# Reading a minibinder interface on a bacterial pterin synthase, swap by swap

The target is 6-carboxy-5,6,7,8-tetrahydropterin synthase from Pseudobdellovibrionaceae, possibly one domain of the full protein: MDNGSDPRCRRRNKHQMMIVLTYEFSSAHLYHQKTWSTQKNKEVFGKCYTEHGHGHNYKLQLEIEIGDAYPEPALAAIQKTVKPVISKIDHTHLNFDVPYFKDIIPTTENISLYLKDQVVLPAPYQLKLLRLFEMDSIFVELTI

The starting binder is a 64-residue minibinder: MKKIKMIIRLIPEDSETGEFVDFEKEVPENFRAPVPYRVRGSDGKLYELWHFSAEPGKAKEIKE

## The target surface

This enzyme family works in the bacterial pathway to queuosine and related modified bases. The site has three parts. One is the target's last strand, from Glu134 to Thr143. The second is a helix that offers Glu109, Asn110, Leu113, Lys116 and Asp117. The third is a set of loops and a short helical turn around Tyr31, Val44, Phe45, Cys48 and Ile105.

The binder's first strand, residues 4 to 10, pairs with the target's last strand: Lys5, Ile7 and Arg9 make backbone hydrogen bonds with Thr143, Glu141 and Phe139. Binder loops cover the rest, with Arg32 forming a salt bridge to the target's Asp117.

Every structure here is computed, and the effect of each swap is inferred from how a structure prediction model rates the interface, not from any measurement.

## Loops facing Leu113 and Cys48

The first mutant carries F31Y and F52A, both in binder loops. The modelled interface improves. Phe31 only grazes the target's Leu113, whereas Tyr31 rests firmly against it. Phe52 sits on the target's Tyr31 and Cys48; Ala52 leaves them and settles by Phe45 and Gly46. Elsewhere, the binder's Lys25 gains a salt bridge to Glu109, and Ala54 gains contact with Lys47. Perhaps the small alanine lets this loop sit closer, but the swaps come together and neither can claim the gain. Both carry forward into the working design.

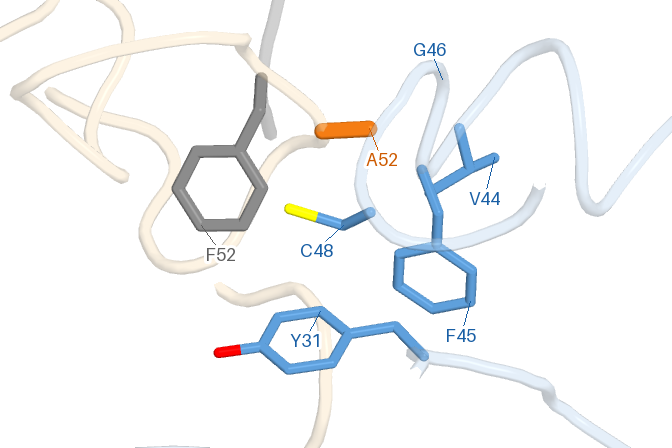
Close-up of F52A, with the old side chain gray, the new one orange, and the target's Tyr31, Val44, Phe45, Gly46 and Cys48 blue. Here and below, any dashes link polar atoms that lie close in one sampled model; some don't hold up in repeat predictions, and the text doesn't count them.

## The start of the paired strand and its neighbours

The next mutant pairs I4P, in the first strand, with E29K, in a loop. The modelled interface deteriorates sharply. In the working design, Ile4 lies against the target's Lys116 and Leu142, and the backbone of Glu29 hydrogen bonds to Lys116. Pro4 keeps only a light touch on Thr143, and Lys29 holds no lasting contact. Proline generally fits poorly in a strand, which probably contributes, though the loss at position 29 comes with it and the two cannot be separated. The working design stays as it was.

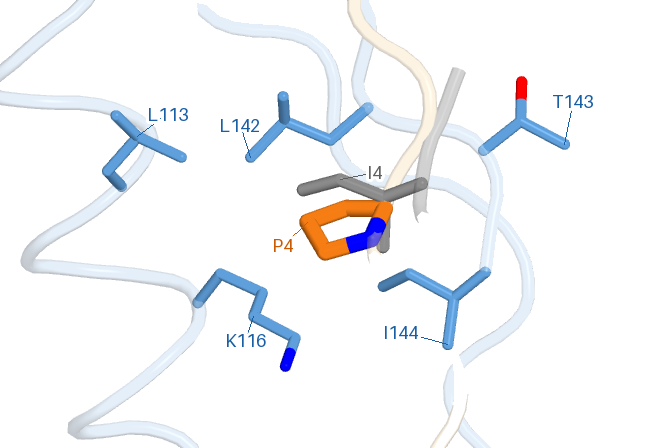
Close-up of I4P, with the target's Leu113, Lys116, Leu142, Thr143 and Ile144.

H51Y changes a single loop residue, and the modelled interface holds about level. His51 brushes the target's Val44; Tyr51 instead makes light contact with Tyr31, Thr107, Glu109 and Glu134. Around it, Lys2, Lys5 and Pro36 of the binder gain contacts with Ile144, Thr143 and Trp36. Against that, Leu10 leaves Ile138, Tyr37 leaves Glu109, and Lys25 drops its salt bridge to Glu109. One aromatic ring replaces another, and the gains and losses seem to offset each other. The swap is not kept.

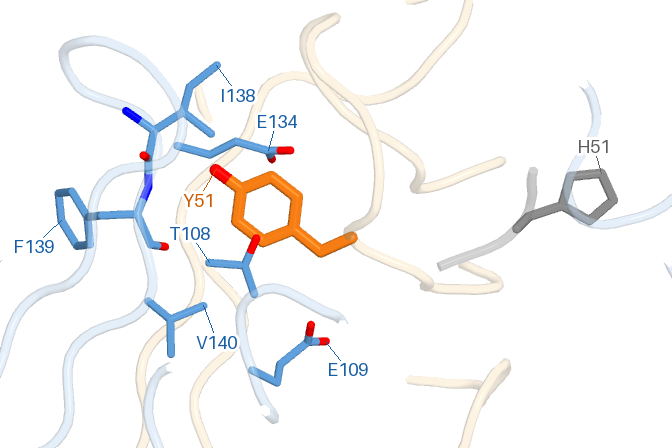
Close-up of H51Y, the old binder laid onto the new pose, with the target's Thr108, Glu109, Glu134, Ile138, Phe139 and Val140.

Two strand residues change together in the mutant with I4M and M6G, and the modelled interface becomes much worse. Before the swaps, Ile4 covers the target's Lys116 and Leu142, while Met6 nestles among Glu109, Leu113, Val140 and Leu142. Afterwards, the model cannot place either new residue with confidence, so no contacts can be read for them. Glycine has no side chain to fill the space Met6 occupied, a likely part of the problem, but I4M may share the blame. The working design is unchanged.

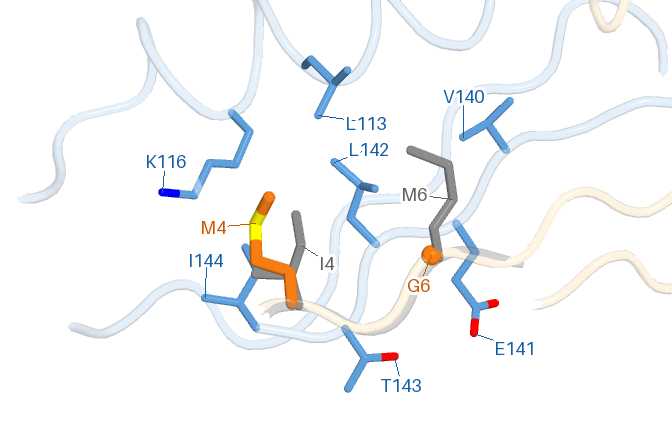
Close-up of I4M and M6G, with the target's Leu113, Lys116, Val140, Glu141, Leu142, Thr143 and Ile144.

## Position 33 against the helix, and the middle of the strand

I7T and A33V come next, one in the strand and one in the loop facing the target's helix. With them, the modelled interface deteriorates. Oddly, the edited positions keep what they had: residue 7 its backbone pairing with Glu141, residue 33 its contact with Glu109 and its backbone hydrogen bond to Asn110. The losses lie nearby, where the binder's Tyr31 slips off Leu113, Lys25 loses its salt bridge to Glu109, and Ala54 leaves Lys47. New contacts from Pro36, Trp50 and Ala52 do not make up for them. Valine's extra bulk against the helix may be what disturbs the loop, but this mutant cannot separate that from I7T. Neither swap is adopted.

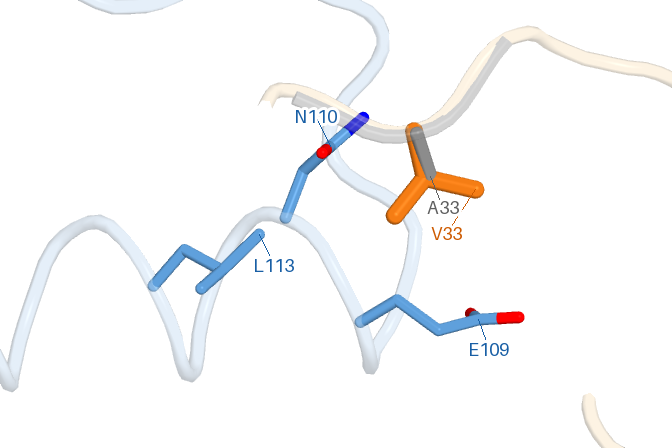
Close-up of A33V, with the target's Glu109, Asn110 and Leu113.

M6W puts a much larger side chain in the middle of the strand. The modelled interface deteriorates severely. Met6 touches the target's Glu109, Leu113, Val140 and Leu142 at once, but Trp6 has no position the model trusts. The simplest inference is size: tryptophan is probably too big for the space that methionine fills. Met6 stays.

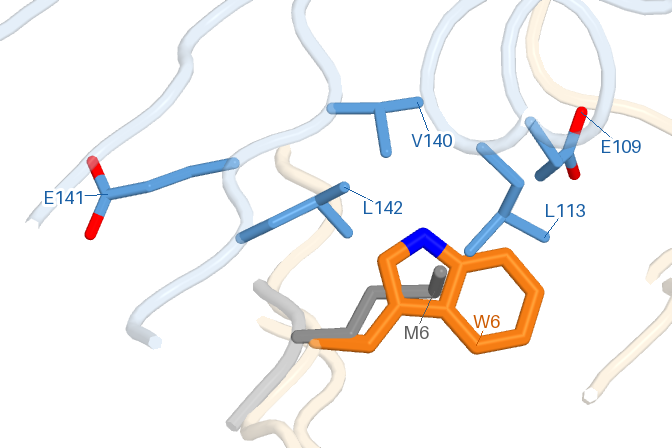
Close-up of M6W, with the target's Glu109, Leu113, Val140, Glu141 and Leu142.

A33I tests position 33 alone, and the modelled interface falls a long way. Ile33 keeps the contact with Glu109 and the backbone hydrogen bond to Asn110, and even reaches Leu113. Meanwhile, the binder's Tyr31 loses Leu113, Leu10 loses Ile138, and Lys25 loses its salt bridge to Glu109. Lys2, Pro36 and Trp50 pick up contacts elsewhere. The bulkier side chain may be crowding Tyr31 off Leu113. Ala33 remains in the working design.

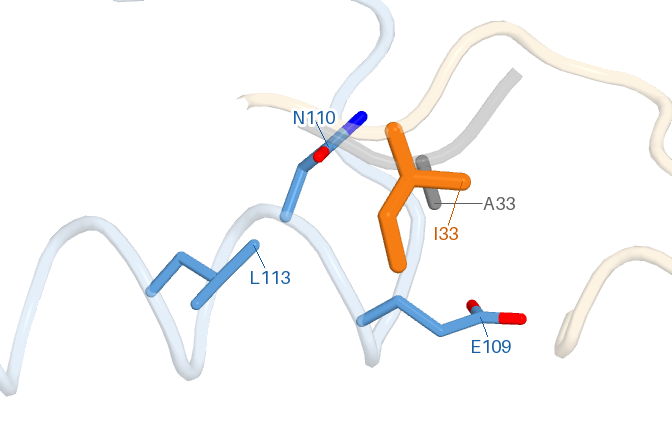
Close-up of A33I, with the target's Glu109, Asn110 and Leu113.

## The far end of the strand, near Ser137 and Ile138

F20L trims an aromatic loop residue to an aliphatic one, and the modelled interface improves. Phe20 and Leu20 both rest on the target's Ser137, and the only other listed change is a loss, as the binder's Leu10 eases away from Ile138. The contacts therefore do not explain the gain. A smaller side chain may simply suit small, polar Ser137 better. The swap joins the working design.

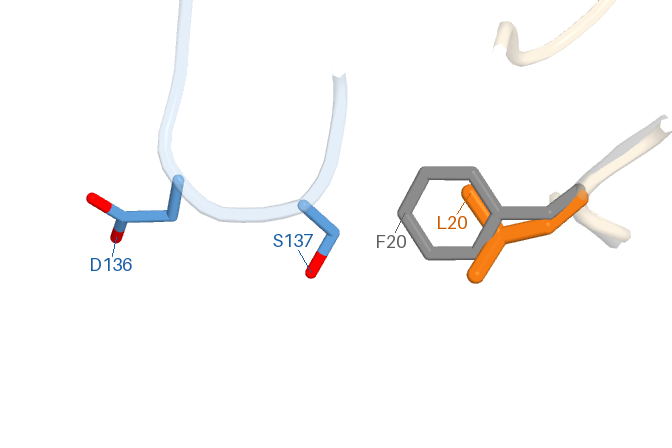
Close-up of F20L, with the target's Asp136 and Ser137.

The mutant with L10M and K58S changes the end of the strand and a distant loop. The modelled interface improves again. Leu10 has only a faint touch on the target's Ile138, while Met10 rests solidly against it. Lys58 merely skims Cys48, and Ser58 gives up even that. His51 gains Thr107, while Ile8 loses its contacts with Glu109 and Val140. Methionine's longer, flexible chain plausibly reaches Ile138 better, though K58S cannot be ruled out as a contributor. Both swaps carry forward.

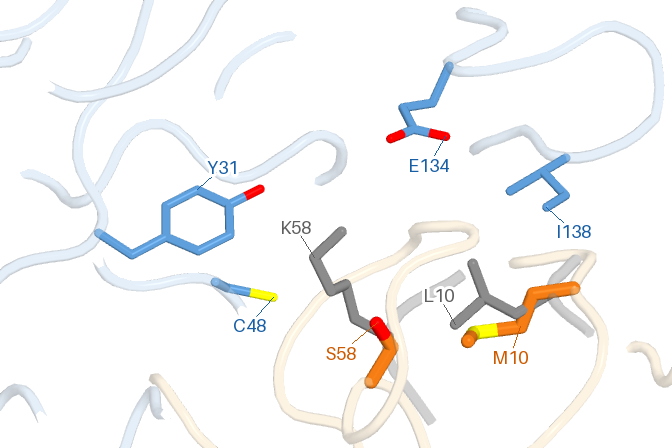
Close-up of L10M and K58S, with the target's Tyr31, Cys48, Glu134 and Ile138.

## The helix-facing loop and the paired strand

K2M and A33R place a greasy residue near the binder's start and a long, charged one against the helix. The modelled interface deteriorates badly. Lys2 has little to lose, just a slight touch on the target's Ile144, which Met2 gives up. At position 33 the change is larger: Arg33 only skims Asn110, and both the backbone hydrogen bond there and the contact with Glu109 are gone. Glu29's backbone bond to Lys116 breaks too, and Lys5 and Val35 lose Thr143 and Phe45. Arginine's charge might suit Glu109, but its size probably keeps the loop from sitting close. The working design stands.

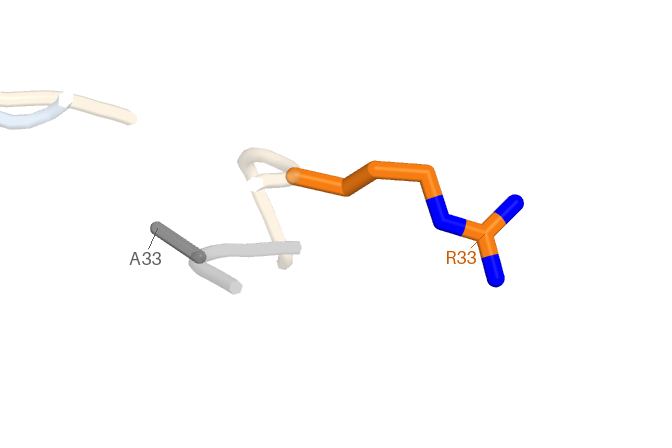
Close-up of A33R, the old binder laid onto the new pose, with no target residue close enough to be drawn.

R9S and Y31H come as a pair, one in the strand and one in the loop. The modelled interface suffers a large loss. Ser9 still pairs with the target's Phe139 through its backbone and lies against it, and His31 still covers Leu113. What disappears is elsewhere: Glu29's backbone bond to Lys116, and Val35's contacts with Phe45 and Ile105. Serine offers less surface to Phe139 than arginine does, which may matter, but the contacts do not settle the cause. Neither swap is retained.

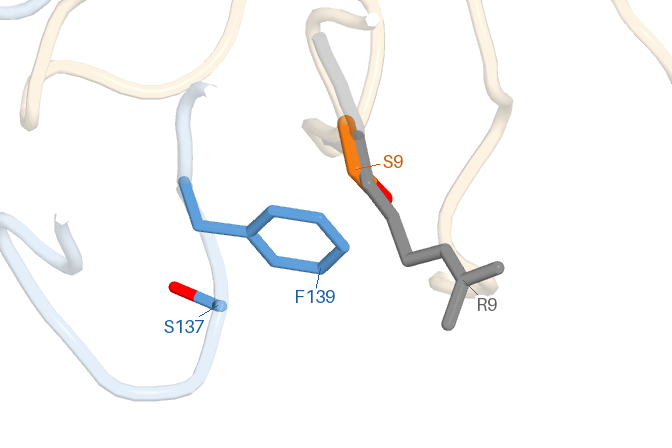
Close-up of R9S, with the target's Ser137 and Phe139.

K5R and I7H both fall on strand residues that pair with the target, and the modelled interface shows no real change. Arg5 keeps the backbone bond with Thr143 but loses the side-chain contact there. His7 keeps its pairing with Glu141 and adds contact with Phe139. Ile8 regains Glu109 and Val140, while the binder's Glu55 comes near Glu134, an unhelpful meeting of like charges. Because the backbone pairing survives at both positions, the strand probably tolerates the new side chains. The swaps are left out.

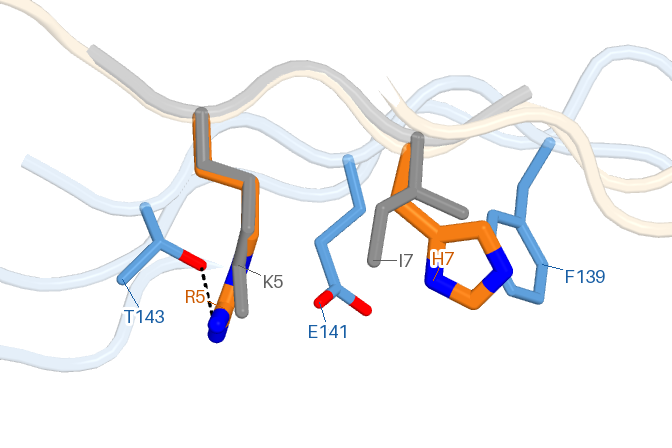
Close-up of K5R and I7H, with the target's Phe139, Glu141 and Thr143.

I8V shortens a strand side chain, and D14N removes a charge from a loop. The modelled interface stays about where it was. Ile8 touches the target's Glu109, Phe139 and Val140 only lightly; Val8 concentrates on Glu109. Position 14 has no lasting contact before or after. Met6 loses Leu113 along the way. Valine and isoleucine are close in size and character, which fits so small an effect. The working design does not change.

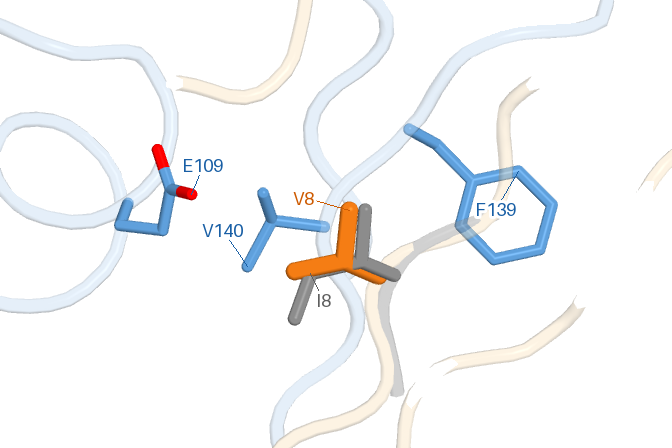
Close-up of I8V, with the target's Glu109, Phe139 and Val140.

## Loops between the helix, Glu134 and Phe45

Y31L and A33N alter two neighbours in the helix-facing loop. The modelled interface deteriorates. Where Tyr31 rests on the target's Leu113, Leu31 only skims Leu113 and Asn110. Asn33 holds nothing, so Ala33's contact with Glu109 and its backbone bond to Asn110 both vanish. Glu29 also loses its backbone bond to Lys116, despite a regained salt bridge from Lys25 to Glu109. The larger, polar asparagine probably fits poorly against the helix, but Y31L may do harm of its own. Tyr31 and Ala33 are kept.

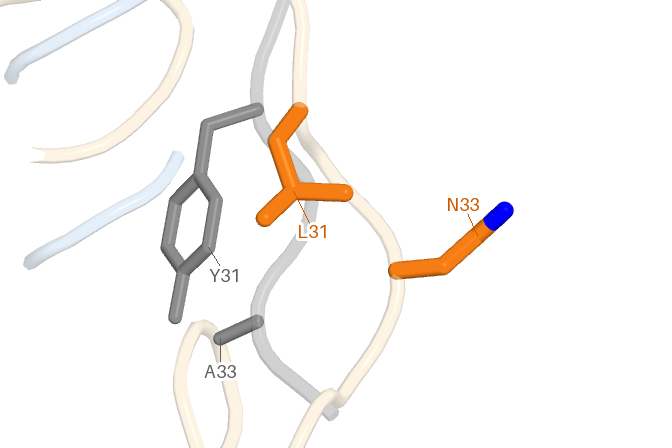
Close-up of A33N and Y31L, the old binder laid onto the new pose, with no target residue close enough to be drawn.

Y31L returns, now with S53N, and the modelled interface drops steeply. Leu31 again has only light contacts, with the target's Glu109, Asn110 and Leu113. Ser53 starts with a hydrogen bond to Glu134; Asn53 loses it and leans on the target's Tyr31 instead. Ala33, though unedited, lets go of Glu109 and Asn110. Losing a polar partner for charged Glu134 is a plausible cost, but it cannot be separated from the loss of the aromatic ring at position 31. The working design remains.

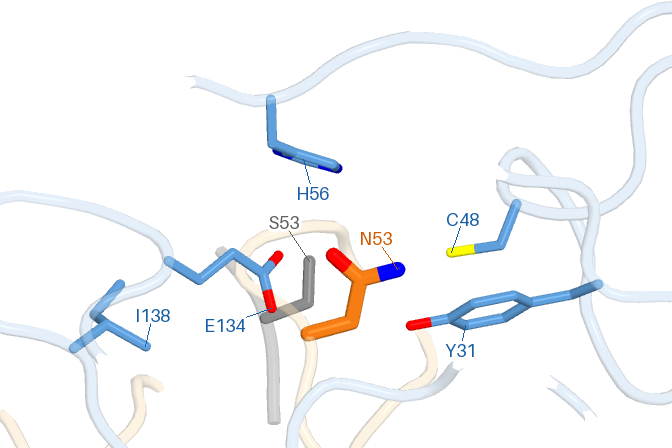
Close-up of S53N, with the target's Tyr31, Cys48, His56, Glu134 and Ile138.

With E29N and V35L, the modelled interface deteriorates, although the contacts look richer. Asn29 keeps the backbone bond to the target's Lys116 and adds another hydrogen bond to it. Leu35 keeps Phe45 and Ile105 and gains Thr107. The one listed loss is Tyr37's contact with Glu109, which hardly accounts for the result. Removing Glu29's negative charge beside positive Lys116 may cost something. Neither swap goes forward.

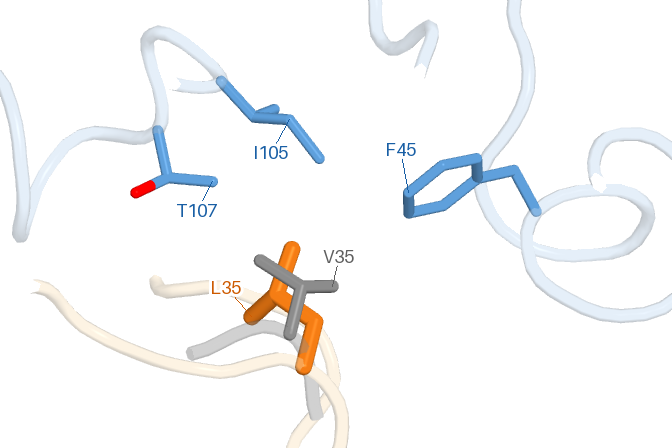
Close-up of V35L, with the target's Phe45, Ile105 and Thr107.

V35L appears again, this time with W50L, and once more the modelled interface deteriorates. Leu35 gains Thr107 as before, and Leu50 rests on the target's Val44 and Phe45, just as Trp50 does. The list of contacts thus offers no explanation. Leucine does present less surface than tryptophan, so the cover over Phe45 may be thinner. Val35 and Trp50 both stay.

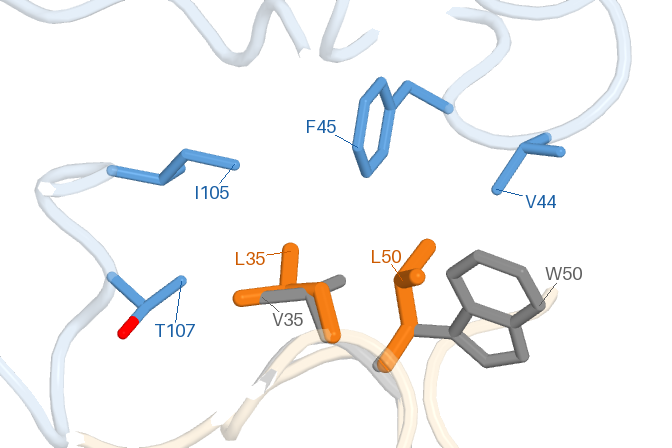
Close-up of V35L and W50L, with the target's Val44, Phe45, Ile105 and Thr107.

## The finished design

The best design overall is the working design as it stood after L10M and K58S. It carries F20L, F31Y, F52A and those two swaps, and its modelled interface is far better than the starting one: MKKIKMIIRMIPEDSETGELVDFEKEVPENYRAPVPYRVRGSDGKLYELWHASAEPGSAKEIKE

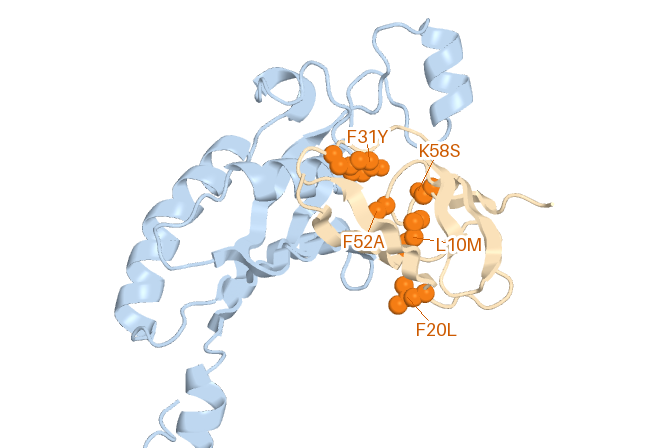
The whole final complex, with the target pale blue, the binder pale orange, and the side chains that differ from the start as orange spheres.

## What this target wants from a binder

The predictions favor a strand that pairs with the target's last strand through its backbone, with greasy side chains at key points. Position 6 carries much of this: methionine fits among Glu109, Leu113, Val140 and Leu142, tryptophan fails there alone, and glycine fails alongside another swap. Isoleucine is the safe choice at position 4, since proline and methionine appear only in mutants that do much worse, each with a second swap. Positions 5, 7 and 8 look more forgiving of similar or modest changes, while methionine at 10 comes with a gain shared with K58S.

Against the helix, position 33 calls for something small. Alanine keeps close to Glu109 and Asn110; isoleucine alone is much worse, and valine, arginine and asparagine all appear in losing pairs. Next to it, an aromatic residue at 31 seems to suit Leu113, with tyrosine favored over leucine or histidine, though never in isolation. Glu29, near Lys116, is best left acidic, with the same caution.

In the other loops, the predictions favor leucine at 20 over phenylalanine and, less certainly, alanine at 52, serine at 53, valine at 35 and tryptophan at 50. Arg32, which bridges to Asp117, is never varied, so its importance is only expected. The main things to avoid are bulk at 33, a side chain of the wrong size at 6, and the assumption that more contacts mean a better interface: several mutants gain contacts and still lose ground.